# Reading a nanobody interface with LptA

The target is LptA from Rhodobacterales, a periplasmic protein that helps carry lipopolysaccharide to the outer membrane. The site is a largely hydrophobic set of strands with their adjoining loops.

Target sequence: MYQFLRALCLAAVFALPAVAQQANIRFGGLQQDSSLPVEVTSDSLSVDQGSGAAVFTGNVMAKQGDMRLTAENIRVEYTSDGDGIDRLIATGNVTLVSPTDAAEASEAVYTIASGTVVMTGDVLLTQGRAAISGQELTVNLQDGTGTMTGGVKTVFQPGEAP

Starting nanobody: EVQLVESGGGVVQPGRSLRLSCAASGFTISSYGMHWVRQAPGKGLEWIGNIGSGGLIIYNPSLKSLVTISRDDSTNTLYLQMNSLRAEDTAIYYCARSESDRPTFDSSDFDYWGKGTLVTVSS

Backbone model:
């Protein structure tokens, strides 16, 4: 009686403890490029008169080294003094691509001072044969690491070459 | 004393490429918004693009496939690479400085200008 109940409890314990987990990720192609210039191209550019933000619309691509961020819209917010960039806000079918990694999301926010990109909204990250999904991916461009949170699911194809 | 000195202009044949330089002195170009602007004969000023103090490069969308802006901080020099030049690219090309990195299409937002360099695209 107790042995069957203990076995059931252990099986339940093995099935449950990782529900709210995060996945820690290392990127091969997203480090060391944070010091390079960022170029933004689009079909149109406007300036938001109230805030002074630069708004890029249509086939928007932000490029830094081998990293490309694409979206339907990118808004560049400047520091209050206008002497630097506070952040880039990408919306609409957002992709972040390097030679070795690809991520998709509904939105991304690149905060310049911290070198951090936060991607949100049905995030899917592909690295080689592995796919990782969740609701939020945080990328640290300074050290090439990231964290996926929010219902994290990992899928991989066994037997891939190293 | 702040100075901006453009160079690299001249007469070129259509389809050729040309690189313009803007040597800056009296300030560190990586601390300011640096811009390229041109004026064709009988036309108003046309903003080409900029590089901000943080390294963000923004182009006029109408020119994005034709030009490349870069900055060499070790030589305090701004560059404009122009490719596949056409007769309508004939203009005086200026570099200009702004305190803000924000894109601007108003010439009054630039506090210093170079004297310009003439590019003539002629067969």
């Amino acid at each position: 009686m107790y042995q069957f109940l203990r076995a059931l409890c252990l099986a339940a314990v093995f099935a449950l403890p990782a529900v709210a987990q995060q996945a820690n990720i290392r990127f091969g192609g997203l480090q060391q490029d944070s010091s390079l210039p960022v170029e933004v191209t689009s079909d149109s550019l406007s300036v938001d008169q109230g805030s002074g933000a630069a708004v890029f619309t249509g086939n928007v691509m932000a490029k830094q080294g081998d990293m490309r961020l694409t979206a339907e819209n990118i808004r560049v917010e400047y520091t209050s003094d206008g002497d630097g960039i506070d952040r880039l806000i990408a919306t609409g079918n957002v992709t972040l691509v390097s030679p070795t990694d690809a991520a998709e999301a509904s939105e991304a926010v690149y905060t310049i001072a911290s070198g951090t990109v936060v991607m949100t909204g049905d995030v899917l990250l592909t690295q080689g044969r592995a796919a990782i999904s969740g609701q939020e991916l945080t990328v640290n461009l300074q050290d090439g690491t990231g964290t996926m949170t929010g219902g994290v699911k990992t899928v991989f194809q066994p037997g891939e070459a190293p | 004393e702040v100075q901006l000195v453009e160079s690299g202009g001249g007469v070129v044949q259509p389809g050729r490429s040309l690189r313009l330089s803007c040597a800056a002195s009296g300030f560190t170009i990586s601390s300011y918004g640096m811009h390229w602007v041109r004026q064709a004969p009988g036309k108003g000023l046309e903003w080409i693009g900029n590089i901000g103090s943080g390294g963000l490069i923004i182009y006029n969308p109408s020119l994005k496939s034709l030009v490349t802006i870069s900055r060499d901080d070790s030589t305090n020099t701004l560059y404009l690479q122009m490719n596949s030049l056409r007769a309508e690219d004939t203009a005086i090309y200026y570099c200009a400085r702004s305190e803000s990195d924000r894109p601007t299409f108003d010439s009054s937002d630039f506090d210093y200008w170079g004297k310009g360099t003439l590019v003539t695209v002629s067969s």

All structures and effects on binding here are a prediction model's presumably reasonable guesses, not measurements. Each round alters the working design, the best one so far. Residues are numbered sequentially along each chain, not by an antibody scheme.

## The CDR2 strand and an outlying CDR3 position

Q: Binder Ile58, in CDR2, rests against target Phe56. What does Ile58→Arg do?

A: It is strongly disfavored by the calculation, and the nanobody cannot be placed reliably. A charged side chain probably suits this nonpolar surface poorly.

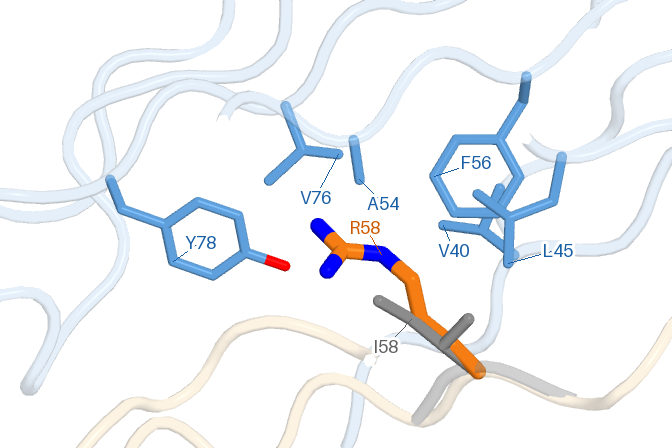
Ile58→Arg laid onto the earlier pose near target Val40 and Phe56, with the old side chain gray, the new one orange and target residues blue. In every panel, a dashed line is a polar contact in that particular model; only those that persist from model to model count as bonds in the text.

Q: Binder Leu56 lies against target Val38, Val76 and Ile85. How does Leu56→Met fare?

A: Predicted affinity is about the same, so leucine stays. Methionine keeps those partners and adds target Val40 and Leu88, but the extra reach apparently brings no net benefit.

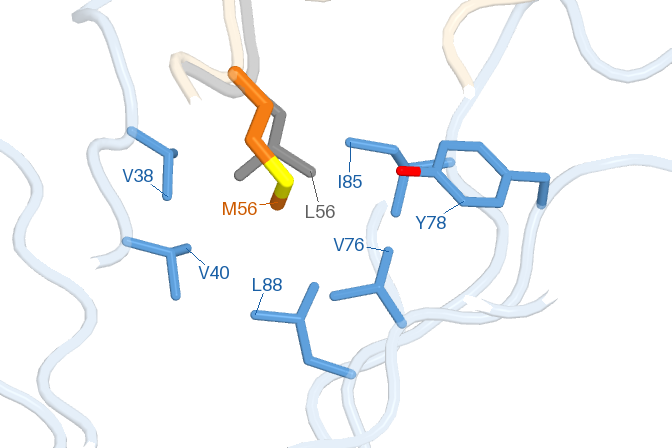
Leu56→Met among target Val38, Val76, Ile85 and Leu88.

Q: Binder Ser108, in CDR3, has no lasting contact with LptA. What follows from Ser108→Asp?

A: The modelled interface is essentially unchanged, and serine stays. Aspartate finds no steady partner either, which likely explains the indifference.

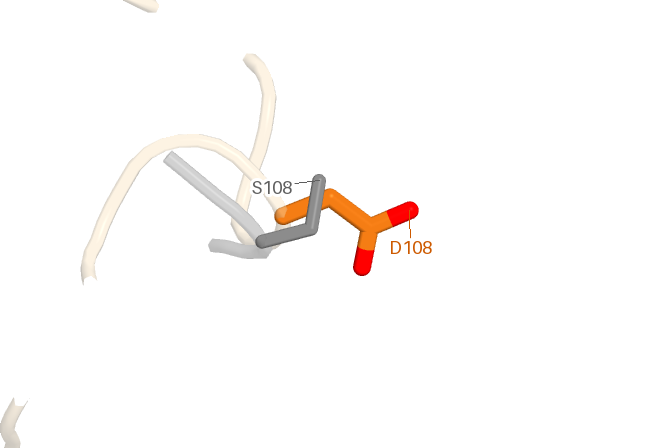
Ser108→Asp, with no target residue close enough to draw.

Q: Binder Ile57 touches target Pro37 and Glu39, while its backbone hydrogen-bonds to those of target Val38 and Val40. What about Ile57→Asn?

A: It is predicted to weaken binding and is dropped. No dependable arrangement emerges; isoleucine's preference for strands may help hold the backbone pairing.

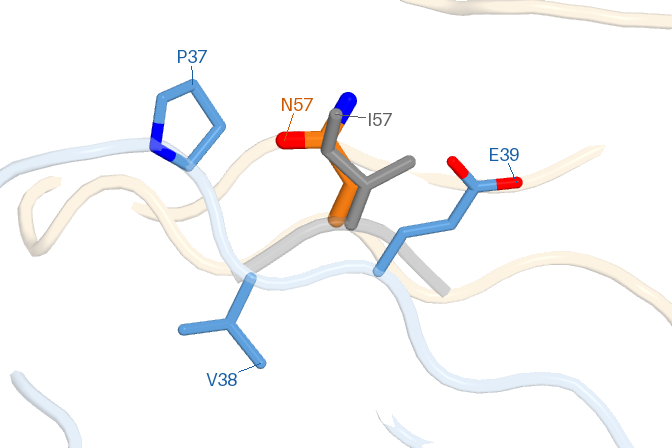
Ile57→Asn beside target Pro37, Val38 and Glu39.

Q: Binder Gly55 forms a backbone hydrogen bond with target Val38. What does Gly55→Leu do?

A: Predicted affinity rises, and Leu55 joins the working design. It keeps the bond and leans on target Pro37, while binder Leu56 now reaches target Tyr78. Covering the proline's nonpolar ring plausibly helps.

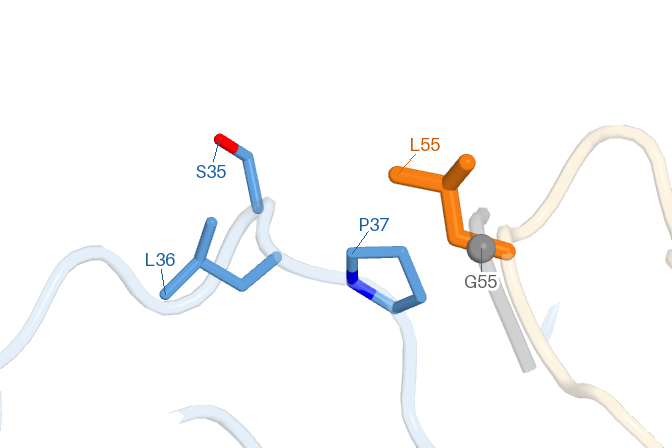
Gly55→Leu beside target Ser35, Leu36 and Pro37.

Q: Binder Ile58 still meets target Phe56. How does Ile58→Leu fare?

A: The modelled interface deteriorates, so the substitution is not kept in this round. Leucine touches target Val40 as well as Phe56, and the contacts alone do not explain the loss.

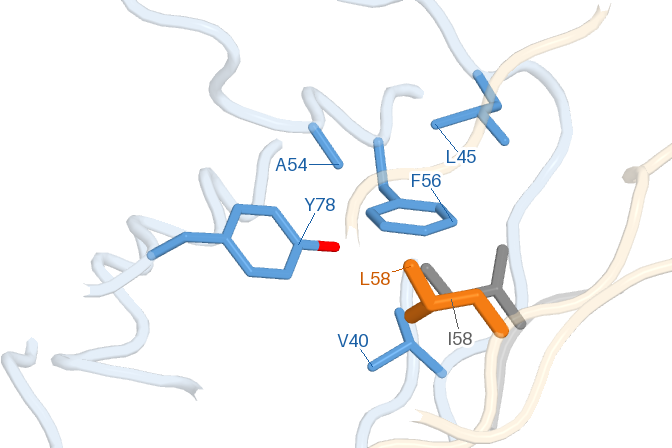
Ile58→Leu near target Val40, Leu45 and Phe56.

Q: Binder Leu56 contacts target Val38, Val76, Tyr78 and Ile85, and binder Ile58 contacts target Phe56. What happens with Leu56→Val and Ile58→Leu together?

A: The pair is strongly favored by the calculation, and both are carried forward. Val56 sits against target Ile85 and Ile112, and Leu58 against target Val40 and Phe56. CDR3 adjusts too: binder Pro103 gains target Leu45, and binder Asp101 trades target Tyr78 and Gly82 for Ile85. Since Leu58 alone is disfavored, the smaller valine may let the surfaces settle together differently.

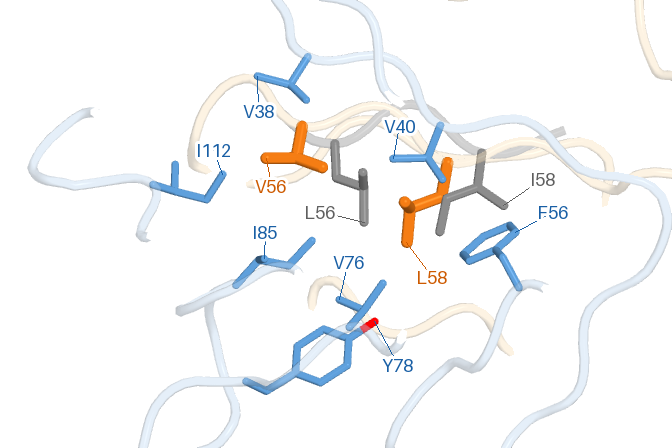
Leu56→Val and Ile58→Leu among target Val40, Phe56, Ile85 and Ile112.

## CDR3 and its CDR2 neighbors

Q: Binder Ile57 lies along target Pro37 to Val40, and binder Pro103 nestles against target Leu45, Val47 and Ala54. What comes of Ile57→Tyr with Pro103→Trp?

A: Predicted affinity falls sharply, and neither is kept. The complex has no trustworthy geometry. The large rings may crowd the interface, though neither can be blamed individually.

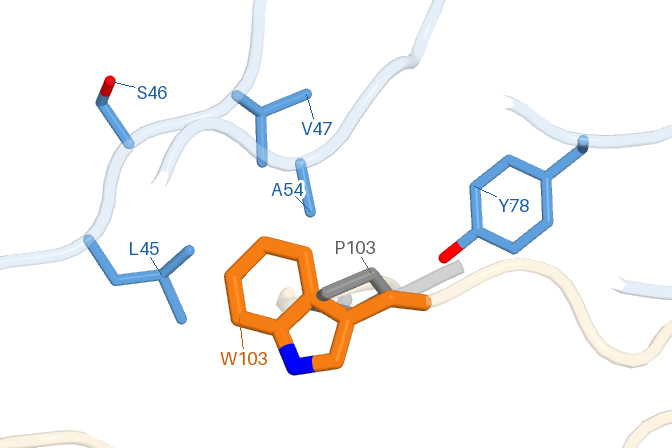
Pro103→Trp near target Leu45, Val47, Ala54 and Tyr78.

Q: With binder Pro103 on that same patch, what does Pro103→Met do alone?

A: It is predicted to weaken binding greatly, so proline stays. Methionine only grazes target Val47, Gly52 and Tyr78. Proline's compact ring probably both fits the patch and shapes the loop.

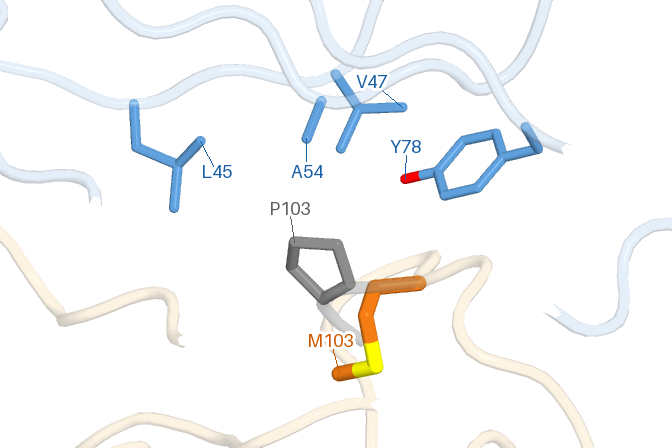
Pro103→Met near target Leu45, Val47 and Tyr78.

Q: Binder Phe105 just brushes target Leu45. How does Phe105→Thr fare?

A: The modelled interface improves, and Thr105 enters the working design. Threonine makes no persistent target contact, so the cause is unclear; shedding a little-used ring may help CDR3 settle.

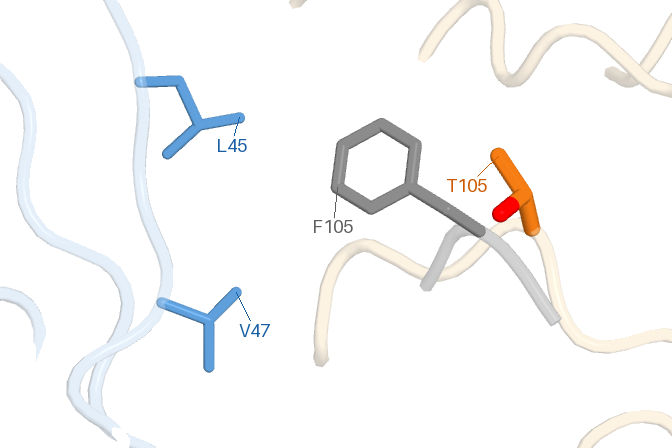
Phe105→Thr with target Leu45 and Val47.

Q: Binder Leu55 covers target Ser35 and Pro37, and binder Val56 meets target Ile85 and Ile112. What follows from Leu55→Thr with Val56→Ile?

A: The calculation strongly disfavors the pair, and it is discarded. Thr55 hydrogen-bonds to the backbone of target Leu36 but leaves Pro37, and Ile56 adds target Val38. Binder Tyr59 loses its hydrogen bond to target Glu39. Either the uncovered proline or the added bulk at position 56 could be responsible.

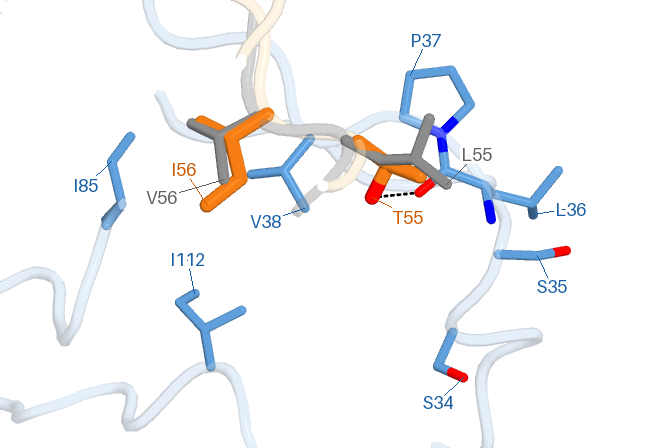
Leu55→Thr and Val56→Ile near target Leu36, Pro37, Val38 and Ile85.

Q: Binder Leu58 now fits against target Val40, Phe56 and Ile85. What about Leu58→Trp?

A: Predicted affinity falls steeply, and leucine remains. The model finds no convincing placement, probably because tryptophan is too large for this space.

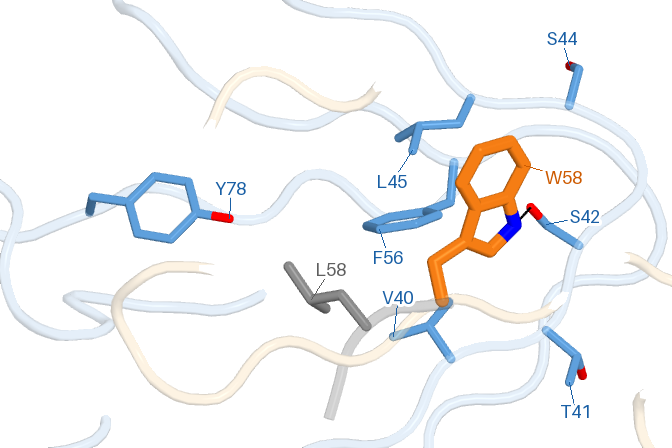
Leu58→Trp near target Val40, Leu45 and Phe56.

Q: Binder Ile57 touches target Pro37 and Glu39, and binder Pro103 touches target Leu45 and Ala54. What do Ile57→Met and Pro103→Ala do together?

A: The modelled interface deteriorates badly, and both are dropped. Methionine preserves isoleucine's contacts and backbone pairing, whereas alanine only skims its patch. That points toward the lost proline, although this round cannot separate the two.

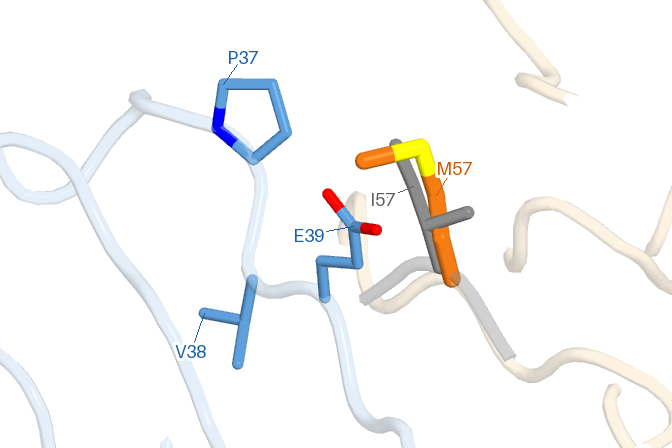
Ile57→Met beside target Pro37, Val38 and Glu39.

Q: Binder Pro103 still rests on target Leu45 and Ala54. How does Pro103→Phe fare?

A: It is heavily disfavored by the calculation and is not kept. Phenylalanine contacts target Leu45 and Val47, and its backbone hydrogen-bonds to target Tyr78. However, binder Leu58, Tyr59 and Asp101 lose links to target Ile85, Glu39 and Asp83, respectively. Replacing proline seems to unsettle the wider interface.

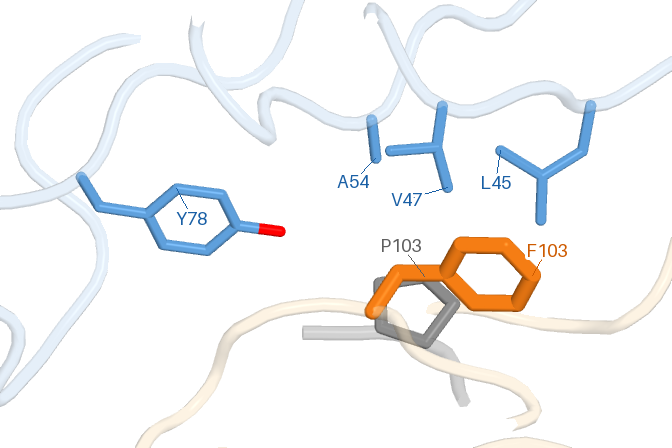
Pro103→Phe among target Leu45, Val47, Ala54 and Tyr78.

## CDR2 at positions 55 and 56

Q: Binder Leu55 lies over target Ser35 and Pro37. What does Leu55→Tyr do?

A: Predicted affinity holds about level, and leucine stays. Tyrosine retains those contacts and the backbone bond to target Val38, and adds target Leu36. Either side chain seems adequate to cover the proline.

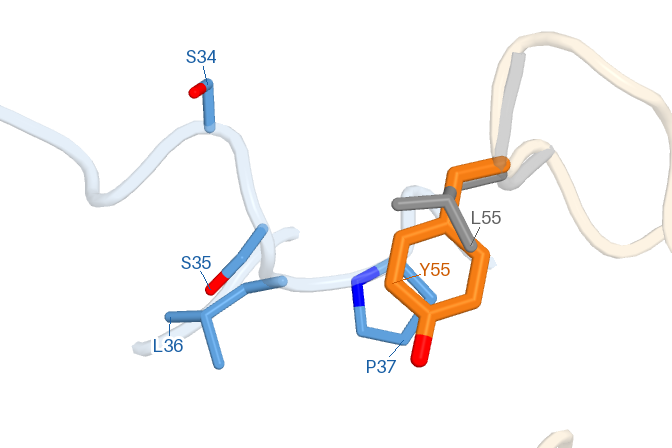
Leu55→Tyr beside target Ser35, Leu36 and Pro37.

Q: Binder Val56 meets target Ile85 and Ile112. What follows from the reversion Val56→Leu?

A: It is predicted to weaken binding greatly, so valine stays. Leucine regains target Val38, Val76 and Tyr78 but leaves Ile112, and binder Leu58 loses target Ile85. This isolates valine's value alongside Leu58, where its smaller size likely lets both neighbors fit.

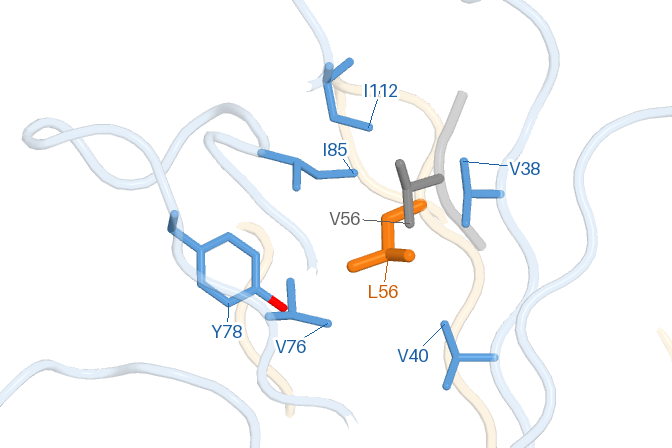
Val56→Leu among target Val38, Val76, Tyr78, Ile85 and Ile112.

## CDR3 against the target's Gly82 loop

Q: Binder Ser100 makes only glancing contact with target Gly82 and Asp83. What about Ser100→Thr?

A: Predicted affinity falls, and serine is retained. Threonine hydrogen-bonds to the backbone of target Gly82, so the contacts offer no clear reason for the decline.

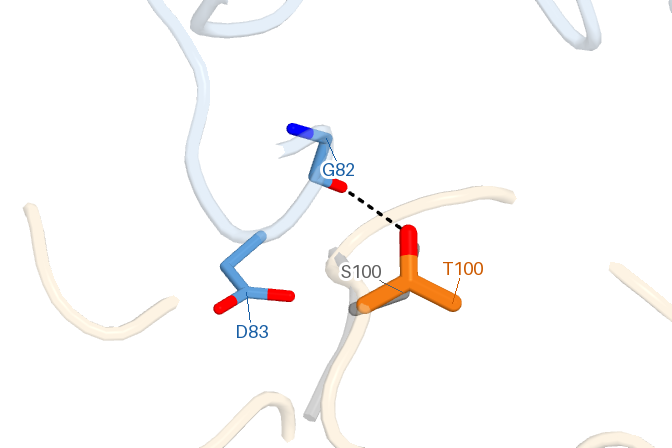
Ser100→Thr beside target Gly82 and Asp83.

Q: Binder Asp101 pairs backbone to backbone with target Asp83 and touches target Ile85. How does Asp101→Ile fare?

A: The calculation disfavors it, and aspartate stays. Isoleucine contacts target Tyr78, Asp83, Gly84 and Ile85, but its backbone bond moves to target Gly82, and binder Arg102 loses its own bond there. The altered loop pairing may outweigh the added packing.

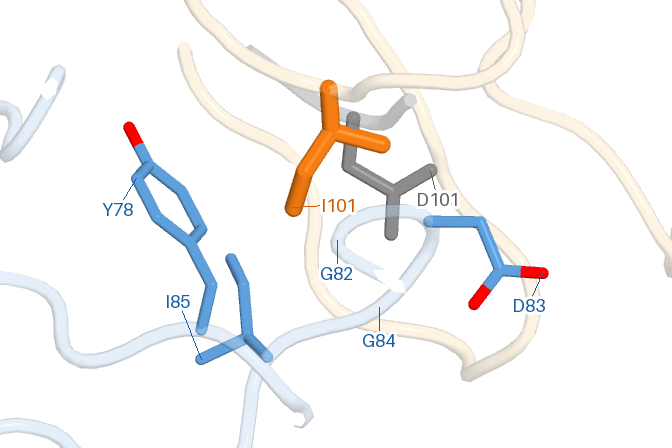
Asp101→Ile near target Tyr78, Gly82, Asp83 and Ile85.

## The whole interface

The best design carries Gly55→Leu, Leu56→Val, Ile58→Leu and Phe105→Thr. It is strongly favored over the start by the calculation, and its interface is predicted with confidence.

Final nanobody: EVQLVESGGGVVQPGRSLRLSCAASGFTISSYGMHWVRQAPGKGLEWIGNIGSGLVILYNPSLKSLVTISRDDSTNTLYLQMNSLRAEDTAIYYCARSESDRPTTDSSDFDYWGKGTLVTVSS

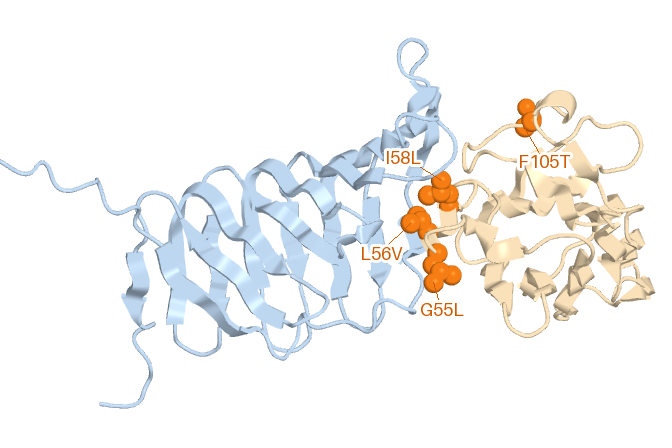
The final complex, with the target pale blue, the binder pale orange and side chains that differ from the start as orange spheres.

The predictions favor a CDR2 whose backbone pairs with target Val38 and Val40. On the binder, they prefer leucine or tyrosine at 55 to cover target Pro37, isoleucine at 57, and a small valine at 56 beside leucine at 58, facing target Val40, Phe56, Ile85 and Ile112.

In CDR3 they favor Pro103 against target Leu45 and Ala54, Ser100 and Asp101 beside the target's Gly82 loop, and threonine over phenylalanine at 105. Binder Trp47, Tyr59, Pro61, Lys64 and Arg102 also carry contacts, including a salt bridge from Lys64 to target Asp43, but no round tests them.

The modelled results argue against arginine or tryptophan at binder position 58, asparagine at 57, leucine at both 56 and 58, and replacing Pro103. In the core of this site, they favor compact side chains that fit together over larger ones that simply touch more of the target.